The starting design was a nanobody (VHH) modelled against a Streptomyces phosphatase, or possibly one domain of it. All structures and outcomes here are a structural model's predictions, plausible but never measured.

Target sequence: MEHRTGDLFTADDVDALAHGCNCAGAMGRGIAVEFRRRWPDMYREYRARCLDGRLTEGGLFPWRAPDGLMVYNLGTQAHWRTPATLAAVTSAVGTMLEHAHQHGVRRIALPKIAAGHGGLAWPDVESAIDGITRPDGVRLIVYTLGES

Starting design: EVQLVESGGGLVQPGGSLRLSCAASGRGFSAFIFAWYRQAPGKGRELVAGILRNGRAFYADSVKGRFTISRDNAKNTLYLQMNSLRPEDTAVYYCVAEDFRDDDDDNDDDGVIEYWGQGTLVTVSS

Predicted structure:
Amino acid sequence: MEHRTGDLFTADDVDALAHGCNCAGAMGRGIAVEFRRRWPDMYREYRARCLDGRLTEGGLFPWRAPDGLMVYNLGTQAHWRTPATLAAVTSAVGTMLEHAHQHGVRRIALPKIAAGHGGLAWPDVESAIDGITRPDGVRLIVYTLGES
Amino acid sequence: EVQLVESGGGLVQPGGSLRLSCAASGRGFSAFIFAWYRQAPGKGRELVAGILRNGRAFYADSVKGRFTISRDNAKNTLYLQMNSLRPEDTAVYYCVAEDFRDDDDDNDDDGVIEYWGQGTLVTVSS
């Protein structure tokens, strides 16, 4: 994976953003708050899918913004107060990579998903993601904020 | 708006069973996500189990296979069946209803309003 320091939301050379989500319907902590603020229509659909059982651990909700940017909502946690699992991360990211290949999404920016509030050690998450067979032409770019 | 009253706590020996109940009053029981949380002495509150509106349940790893959450929408009651109890299960258990309001999300970061019961004590001791 390529690594960058900076604000994920200022990336202008990517076709998609991705982030980890719980499957219970809340985007209330960490970077998820900014995703909800920027795209309320996405959040509304995400909440409906969680409450209906259409987004579950290991699942994916792809959403295309009006300007064409793809947003990938990765189901990494059952609930906002349960930890993420490596199995859910691997399944959700694998599904995202296949979706990206099929839809011409080439560069995907993401934070250190499932770390922090998700409770996993980032080296373990990174190793799990690196172990997924990636389709040709799909690249992951991990953004880390500086000291904030 | 919603009141939650837990019952069924008590003293039980290791290996024993208890069934907790949470009676809900107020608006729309069927619309909530419910959860059981617990707080052991000197520790923070932790999620034990939850149940979505569609009946899908999830559990903390420490209780999987031993605890079962269920809901009875006709009786407006949430249950936690606790089997194979251990001393480390000793805690105050709280029933929590989690509601997504249609209006502003001014009471939570994500627009979820949580209603908490007063708790019921479970002591697992020989």

Numbering runs sequentially along each chain, not by an antibody scheme. In the binder's CDR1, Ile33 rested on target Ala24 and Leu51. In CDR2, Leu52 met target Ala24, Arg53 met target Leu51, Arg56 met target Thr56, and Phe58 covered target Ala78, His79 and Thr82.

In CDR3, Phe100 lay among target Gly25, Ala26, Arg47, Leu51 and Trp80. Binder Glu98 hydrogen-bonded to target His79 and, like binder Val112, leaned on target Trp80. Binder Asp109 and Asp110 made backbone hydrogen bonds with target Arg36, and Asp110 also touched target Gly28. Target Arg81 lay against the binder's framework Tyr37 and formed a salt bridge with its Glu114.

## Mutant 1: Asn107 to Asp

The predicted affinity with Asn107 to Asp roughly equalled that of the starting design, which remained the running best. Neither side chain held a lasting contact with the target from this CDR3 position, so the added negative charge probably had little to act on.

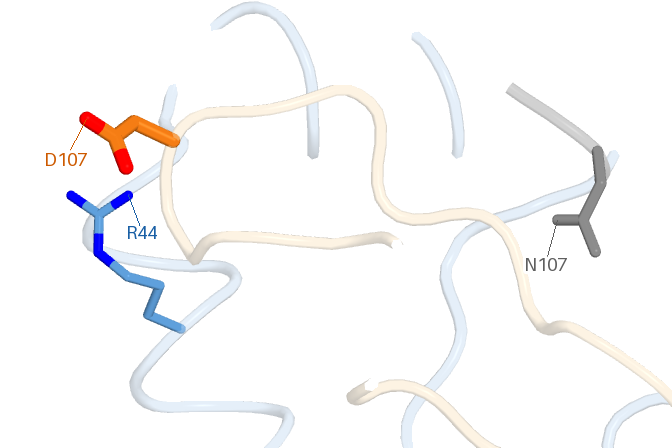
Binder Asn107 (gray) to Asp (orange), with target Arg44 (blue) and the old binder laid onto the new pose. Here and below, any dashes link polar atoms that lie close in one sampled model; the text goes by what most predictions agree on, which may be fewer bonds.

## Mutant 2: Phe100 to Tyr

Note on Phe100 to Tyr: predicted binding went down. The tyrosine reached target Ala24 and hydrogen-bonded to its backbone but gave up target Leu51, while binder Asp110 left target Gly28. The new bond apparently did not repay the cost of fitting a polar hydroxyl into this site.

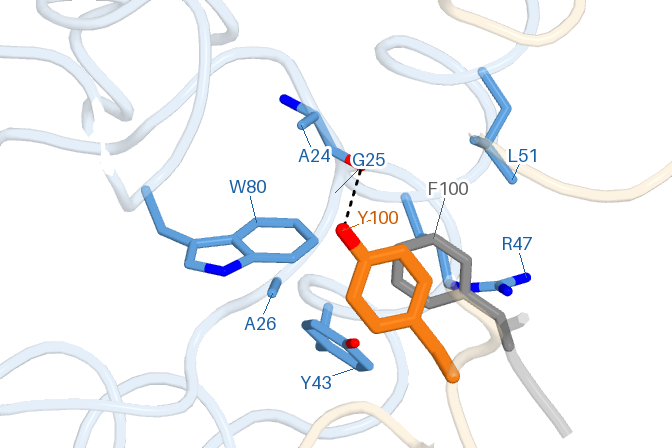
Binder Phe100 to Tyr, with target Ala24, Gly25, Ala26, Arg47, Leu51 and Trp80.

## Mutant 3: Phe58 to His

Assessed Phe58 to His. Predicted verdict: loss. The smaller, more polar ring kept target Ala78 and His79 but no longer reached Thr82, suggesting poorer coverage of this loop. Elsewhere, binder Asp108 gained a backbone hydrogen bond with target Arg36, and binder Asp110 lost target Gly28.

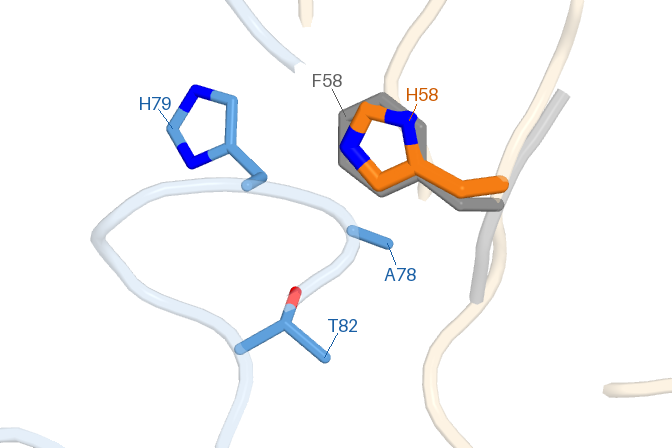
Binder Phe58 to His, with target Ala78, His79 and Thr82.

## Mutant 4: Ile33 to Val

The modelled affinity with Ile33 to Val trailed far behind that of the running best. Isoleucine had spanned target Ala24 and Leu51, and valine, a carbon shorter, may have been unable to fill that space. The mutant could not be placed reliably, so its contacts were unknown.

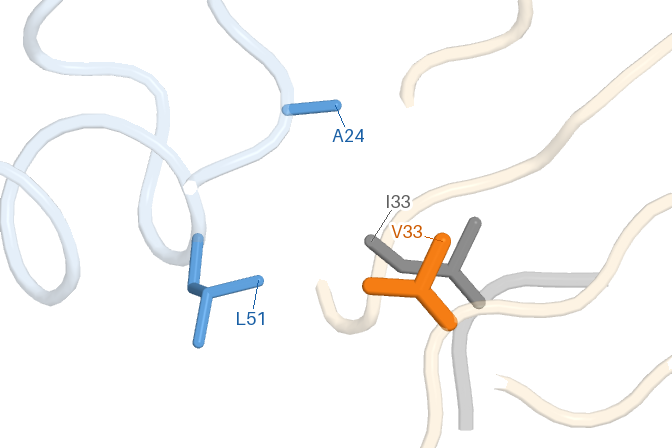
Binder Ile33 to Val, with target Ala24 and Leu51.

## Mutant 5: Arg101 to Thr

Note on Arg101 to Thr: computed binding went up, and the mutation was carried forward. Both residues only grazed target Arg47 from CDR3, and binder Ile33 lost target Ala24, so the contacts did not explain the gain. Removing a positive charge near that target arginine may have eased repulsion.

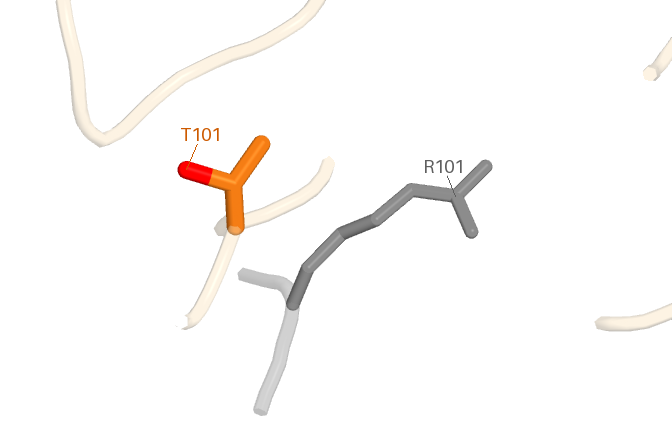
Binder Arg101 to Thr, with no target residue close enough to draw.

## Mutant 6: Phe100 to Asp

Assessed Phe100 to Asp. Predicted verdict: heavy loss. In the running best, the ring lay against target Gly25, Ala26, Arg47 and Leu51, whereas the mutant had no trustworthy binding geometry. A short carboxylate, costly to strip of water, was probably a poor substitute for that broad nonpolar surface.

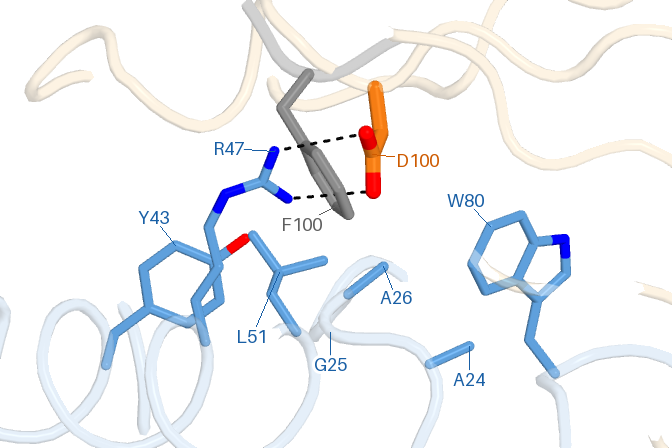
Binder Phe100 to Asp, with target Gly25, Ala26, Tyr43, Arg47, Leu51 and Trp80.

## Mutant 7: Asp110 to Gln

The affinity expected from Asp110 to Gln about matched that of the running best, and the mutation was not kept. A backbone hydrogen bond with target Arg36 gave way to contact with target Arg29. Either the trade was even or neither interaction mattered much.

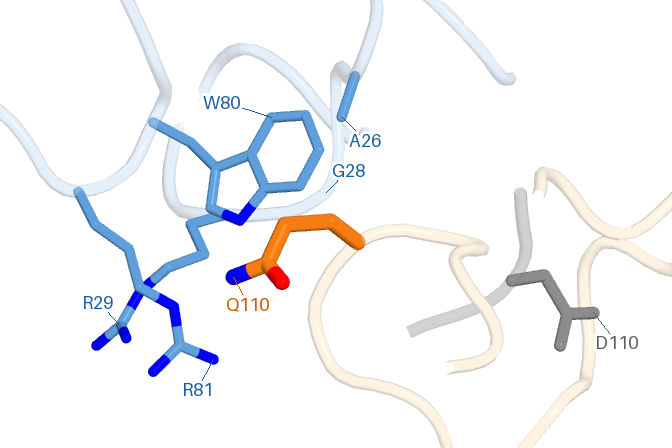
Binder Asp110 to Gln, with target Ala26, Gly28, Arg29, Trp80 and Arg81 and the old binder laid onto the new pose.

## Mutant 8: Arg53 to Pro

Note on Arg53 to Pro: predicted binding rose, and Pro53 joined Thr101 in the running best. Proline sat against target Leu51 as arginine had, while contact with target Ala24 passed from binder Leu52 to binder Ile33. Proline restricts the backbone and may have steadied CDR2, while its compact nonpolar ring plausibly suited the target leucine.

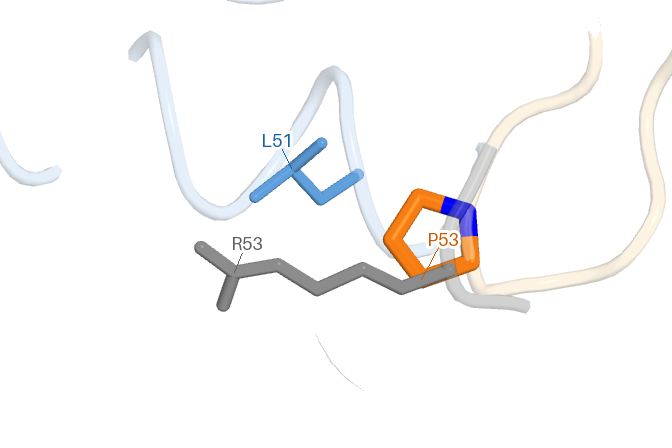
Binder Arg53 to Pro, with target Leu51.

## Mutant 9: Ile33 to Met

Assessed Ile33 to Met. Modelled verdict: loss. Isoleucine now touched target Ala24, Leu51 and Trp80, and methionine kept only Ala24 and Trp80. Its flexible, unbranched chain was still hydrophobic, suggesting that shape mattered here too.

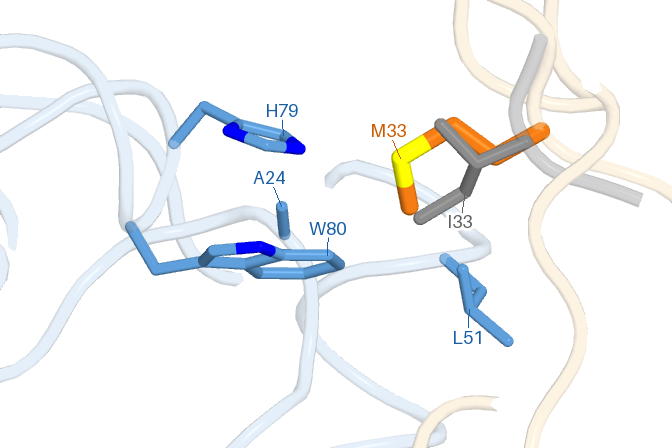
Binder Ile33 to Met, with target Ala24, Leu51, His79 and Trp80.

## Mutant 10: Glu98 to Lys

The computed affinity with Glu98 to Lys fell far short of that of the running best. Glutamate had hydrogen-bonded to target His79 and leaned on Trp80, but with lysine no dependable arrangement emerged. The charge reversal removed a hydrogen-bond acceptor and may have set the binder against the loop carrying target Arg81.

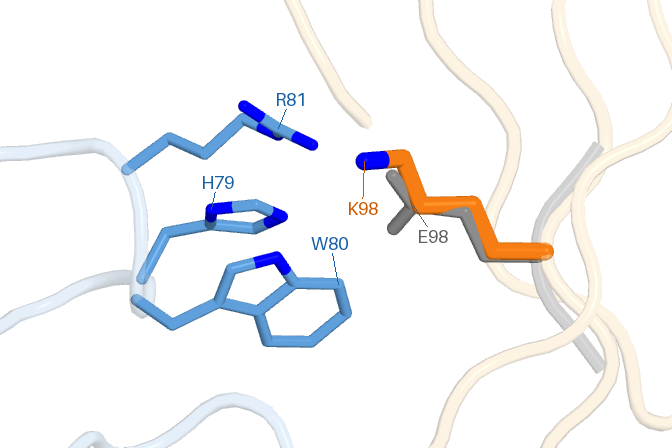
Binder Glu98 to Lys, with target His79, Trp80 and Arg81.

## Mutant 11: Phe100 to Trp

Note on Phe100 to Trp: modelled binding dropped. Tryptophan kept target Gly25, Arg47 and Leu51, exchanged Ala26 for Ala24, and hydrogen-bonded to the Gly25 backbone. As with tyrosine, a bulkier ring seemed to fit less well despite an added bond.

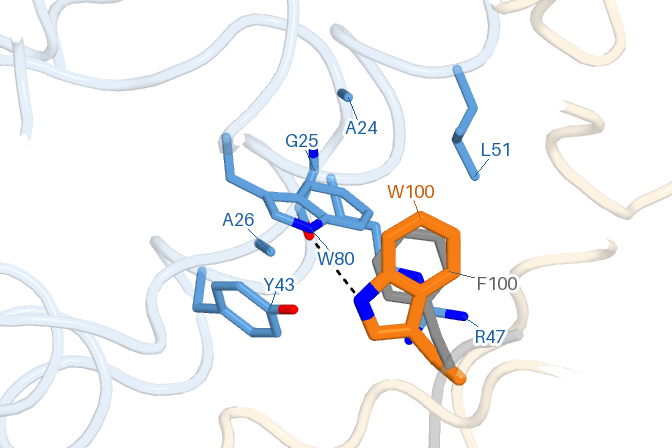
Binder Phe100 to Trp, with target Ala24, Gly25, Ala26, Arg47 and Leu51.

## Mutant 12: Ile33 to Val

Reassessed Ile33 to Val, now alongside binder Pro53 and Thr101. Predicted verdict: loss, though less severe than before. Valine only brushed target Ala24, Leu51 and His79, where isoleucine had nestled against Ala24, Leu51 and Trp80. This supported the idea that valine was too short.

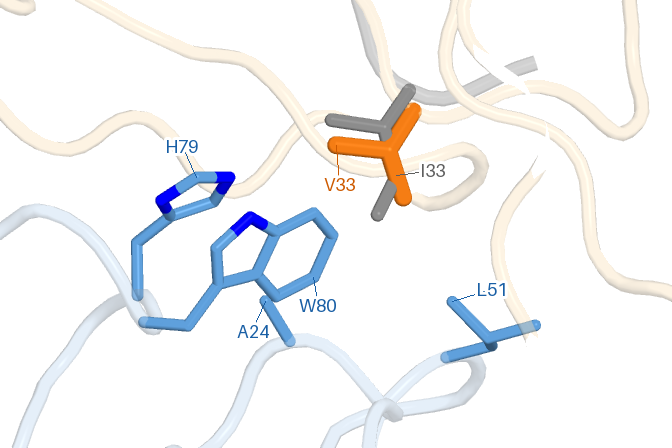
Binder Ile33 to Val, with target Ala24, Leu51, His79 and Trp80.

## Mutant 13: Asp110 to Gln

The predicted affinity with Asp110 to Gln, retried with binder Pro53 present, was again about level with the running best. Aspartate had rested on target Gly28, while glutamine merely skimmed Met27, Gly28 and Arg36. Binder Asp103 gained a salt bridge with target Arg47 without evident net benefit, and Asp110 stayed.

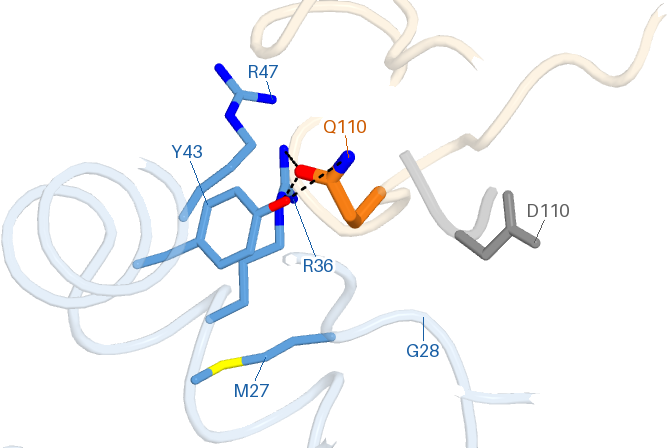
Binder Asp110 to Gln, with target Met27, Gly28, Arg36 and Arg47.

## Mutant 14: Asp109 to Glu

Note on Asp109 to Glu: computed binding more or less stayed put, and the mutation was set aside. The backbone hydrogen bond with target Arg36 disappeared and glutamate found no stable partner, so that bond probably contributed little.

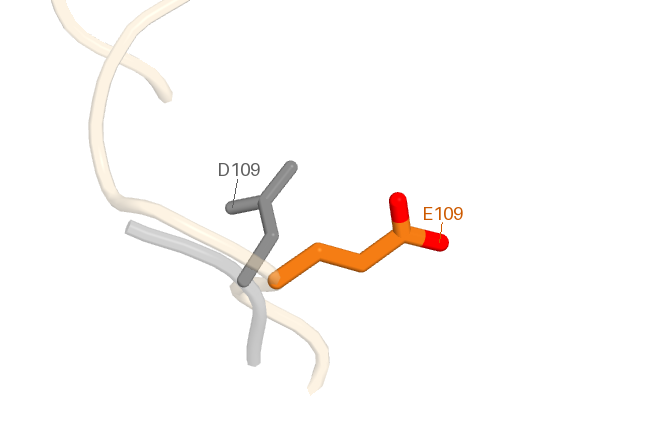
Binder Asp109 to Glu, with no target residue near enough to show.

## Mutant 15: Phe58 to Leu

Assessed Phe58 to Leu. Computed verdict: loss. Leucine touched target Ala78 and His79 as phenylalanine had, and the binder's framework Leu47 also reached His79, so the contacts offered no clear cause. Together with the histidine mutant, this suggested a preference for a large, flat, nonpolar ring.

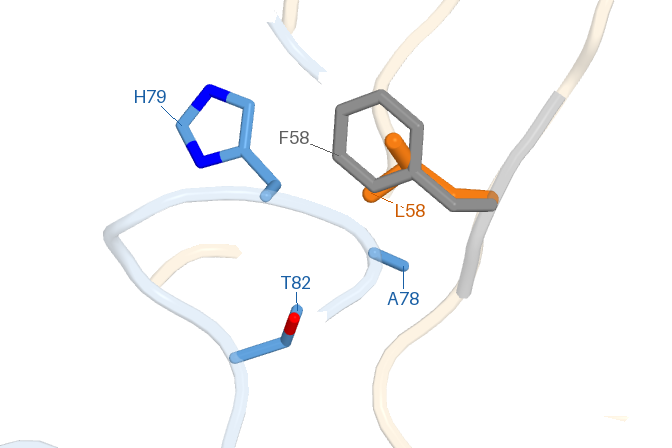
Binder Phe58 to Leu, with target Ala78, His79 and Thr82.

## Mutant 16: Phe100 to Asp

The modelled affinity with Phe100 to Asp, retried with binder Pro53 present, trailed that of the running best. Aspartate hydrogen-bonded to target Tyr43, and both it and binder Asp99 formed salt bridges with target Arg47. These polar links apparently could not replace the ring's contact with target Gly25, Ala26 and Leu51.

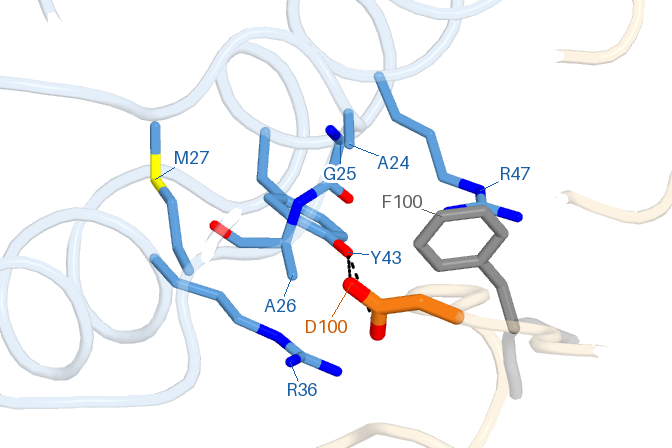
Binder Phe100 to Asp, with target Gly25, Ala26, Tyr43 and Arg47.

## Mutant 17: Glu98 to Asp

Note on Glu98 to Asp: predicted binding went down sharply. Aspartate retained the charge and the contact with target Trp80 but lost the hydrogen bond to target His79. Negative charge alone therefore seemed insufficient without glutamate's reach.

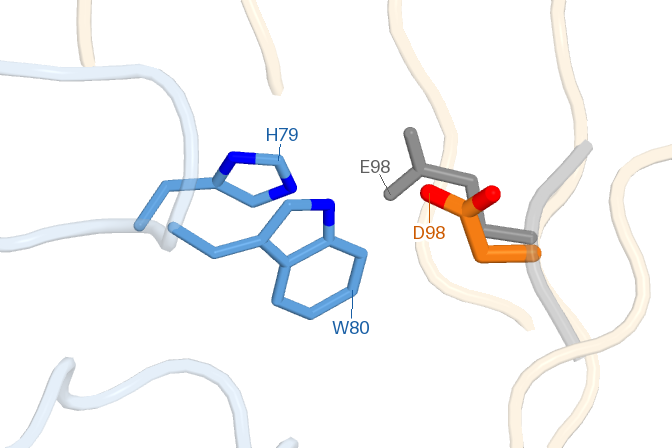
Binder Glu98 to Asp, with target His79 and Trp80.

## The overall best

The best design was mutant 8, carrying Arg53 to Pro and Arg101 to Thr. Its predicted binding ranked far above that of the start, with moderate confidence in the modelled interface.

Final design: EVQLVESGGGLVQPGGSLRLSCAASGRGFSAFIFAWYRQAPGKGRELVAGILPNGRAFYADSVKGRFTISRDNAKNTLYLQMNSLRPEDTAVYYCVAEDFTDDDDDNDDDGVIEYWGQGTLVTVSS

In this complex, binder Ile33, Leu52, Pro53 and Phe100 gathered around target Leu51, whose backbone accepted a hydrogen bond from binder Asn54. Binder Arg56 hydrogen-bonded to the backbones of target Cys23 and Cys50, and binder Asp102 formed a salt bridge with target Arg47.

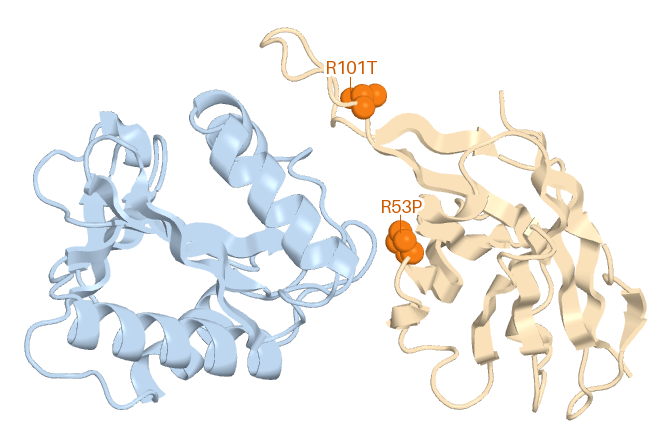
The final complex, with the target pale blue, the binder pale orange, and binder Pro53 and Thr101 as orange spheres.

## What the target wants

The predictions favored closely fitted nonpolar side chains on the binder: isoleucine at 33 between target Ala24, Leu51 and Trp80, phenylalanine at 58 over target Ala78 and His79, and phenylalanine at 100 between the target's Gly25 loop and Arg47 helix. They also favored glutamate at binder position 98, long enough to hydrogen-bond to target His79. Proline at binder position 53 and threonine at 101 were each preferred to arginine, while positions 107, 109 and 110 tolerated the polar swaps tried.

The predictions argued against shortening the acid or reversing its charge at binder position 98, reshaping the side chains at 33 and 58, and trading the fit of Phe100 for extra hydrogen bonds or salt bridges.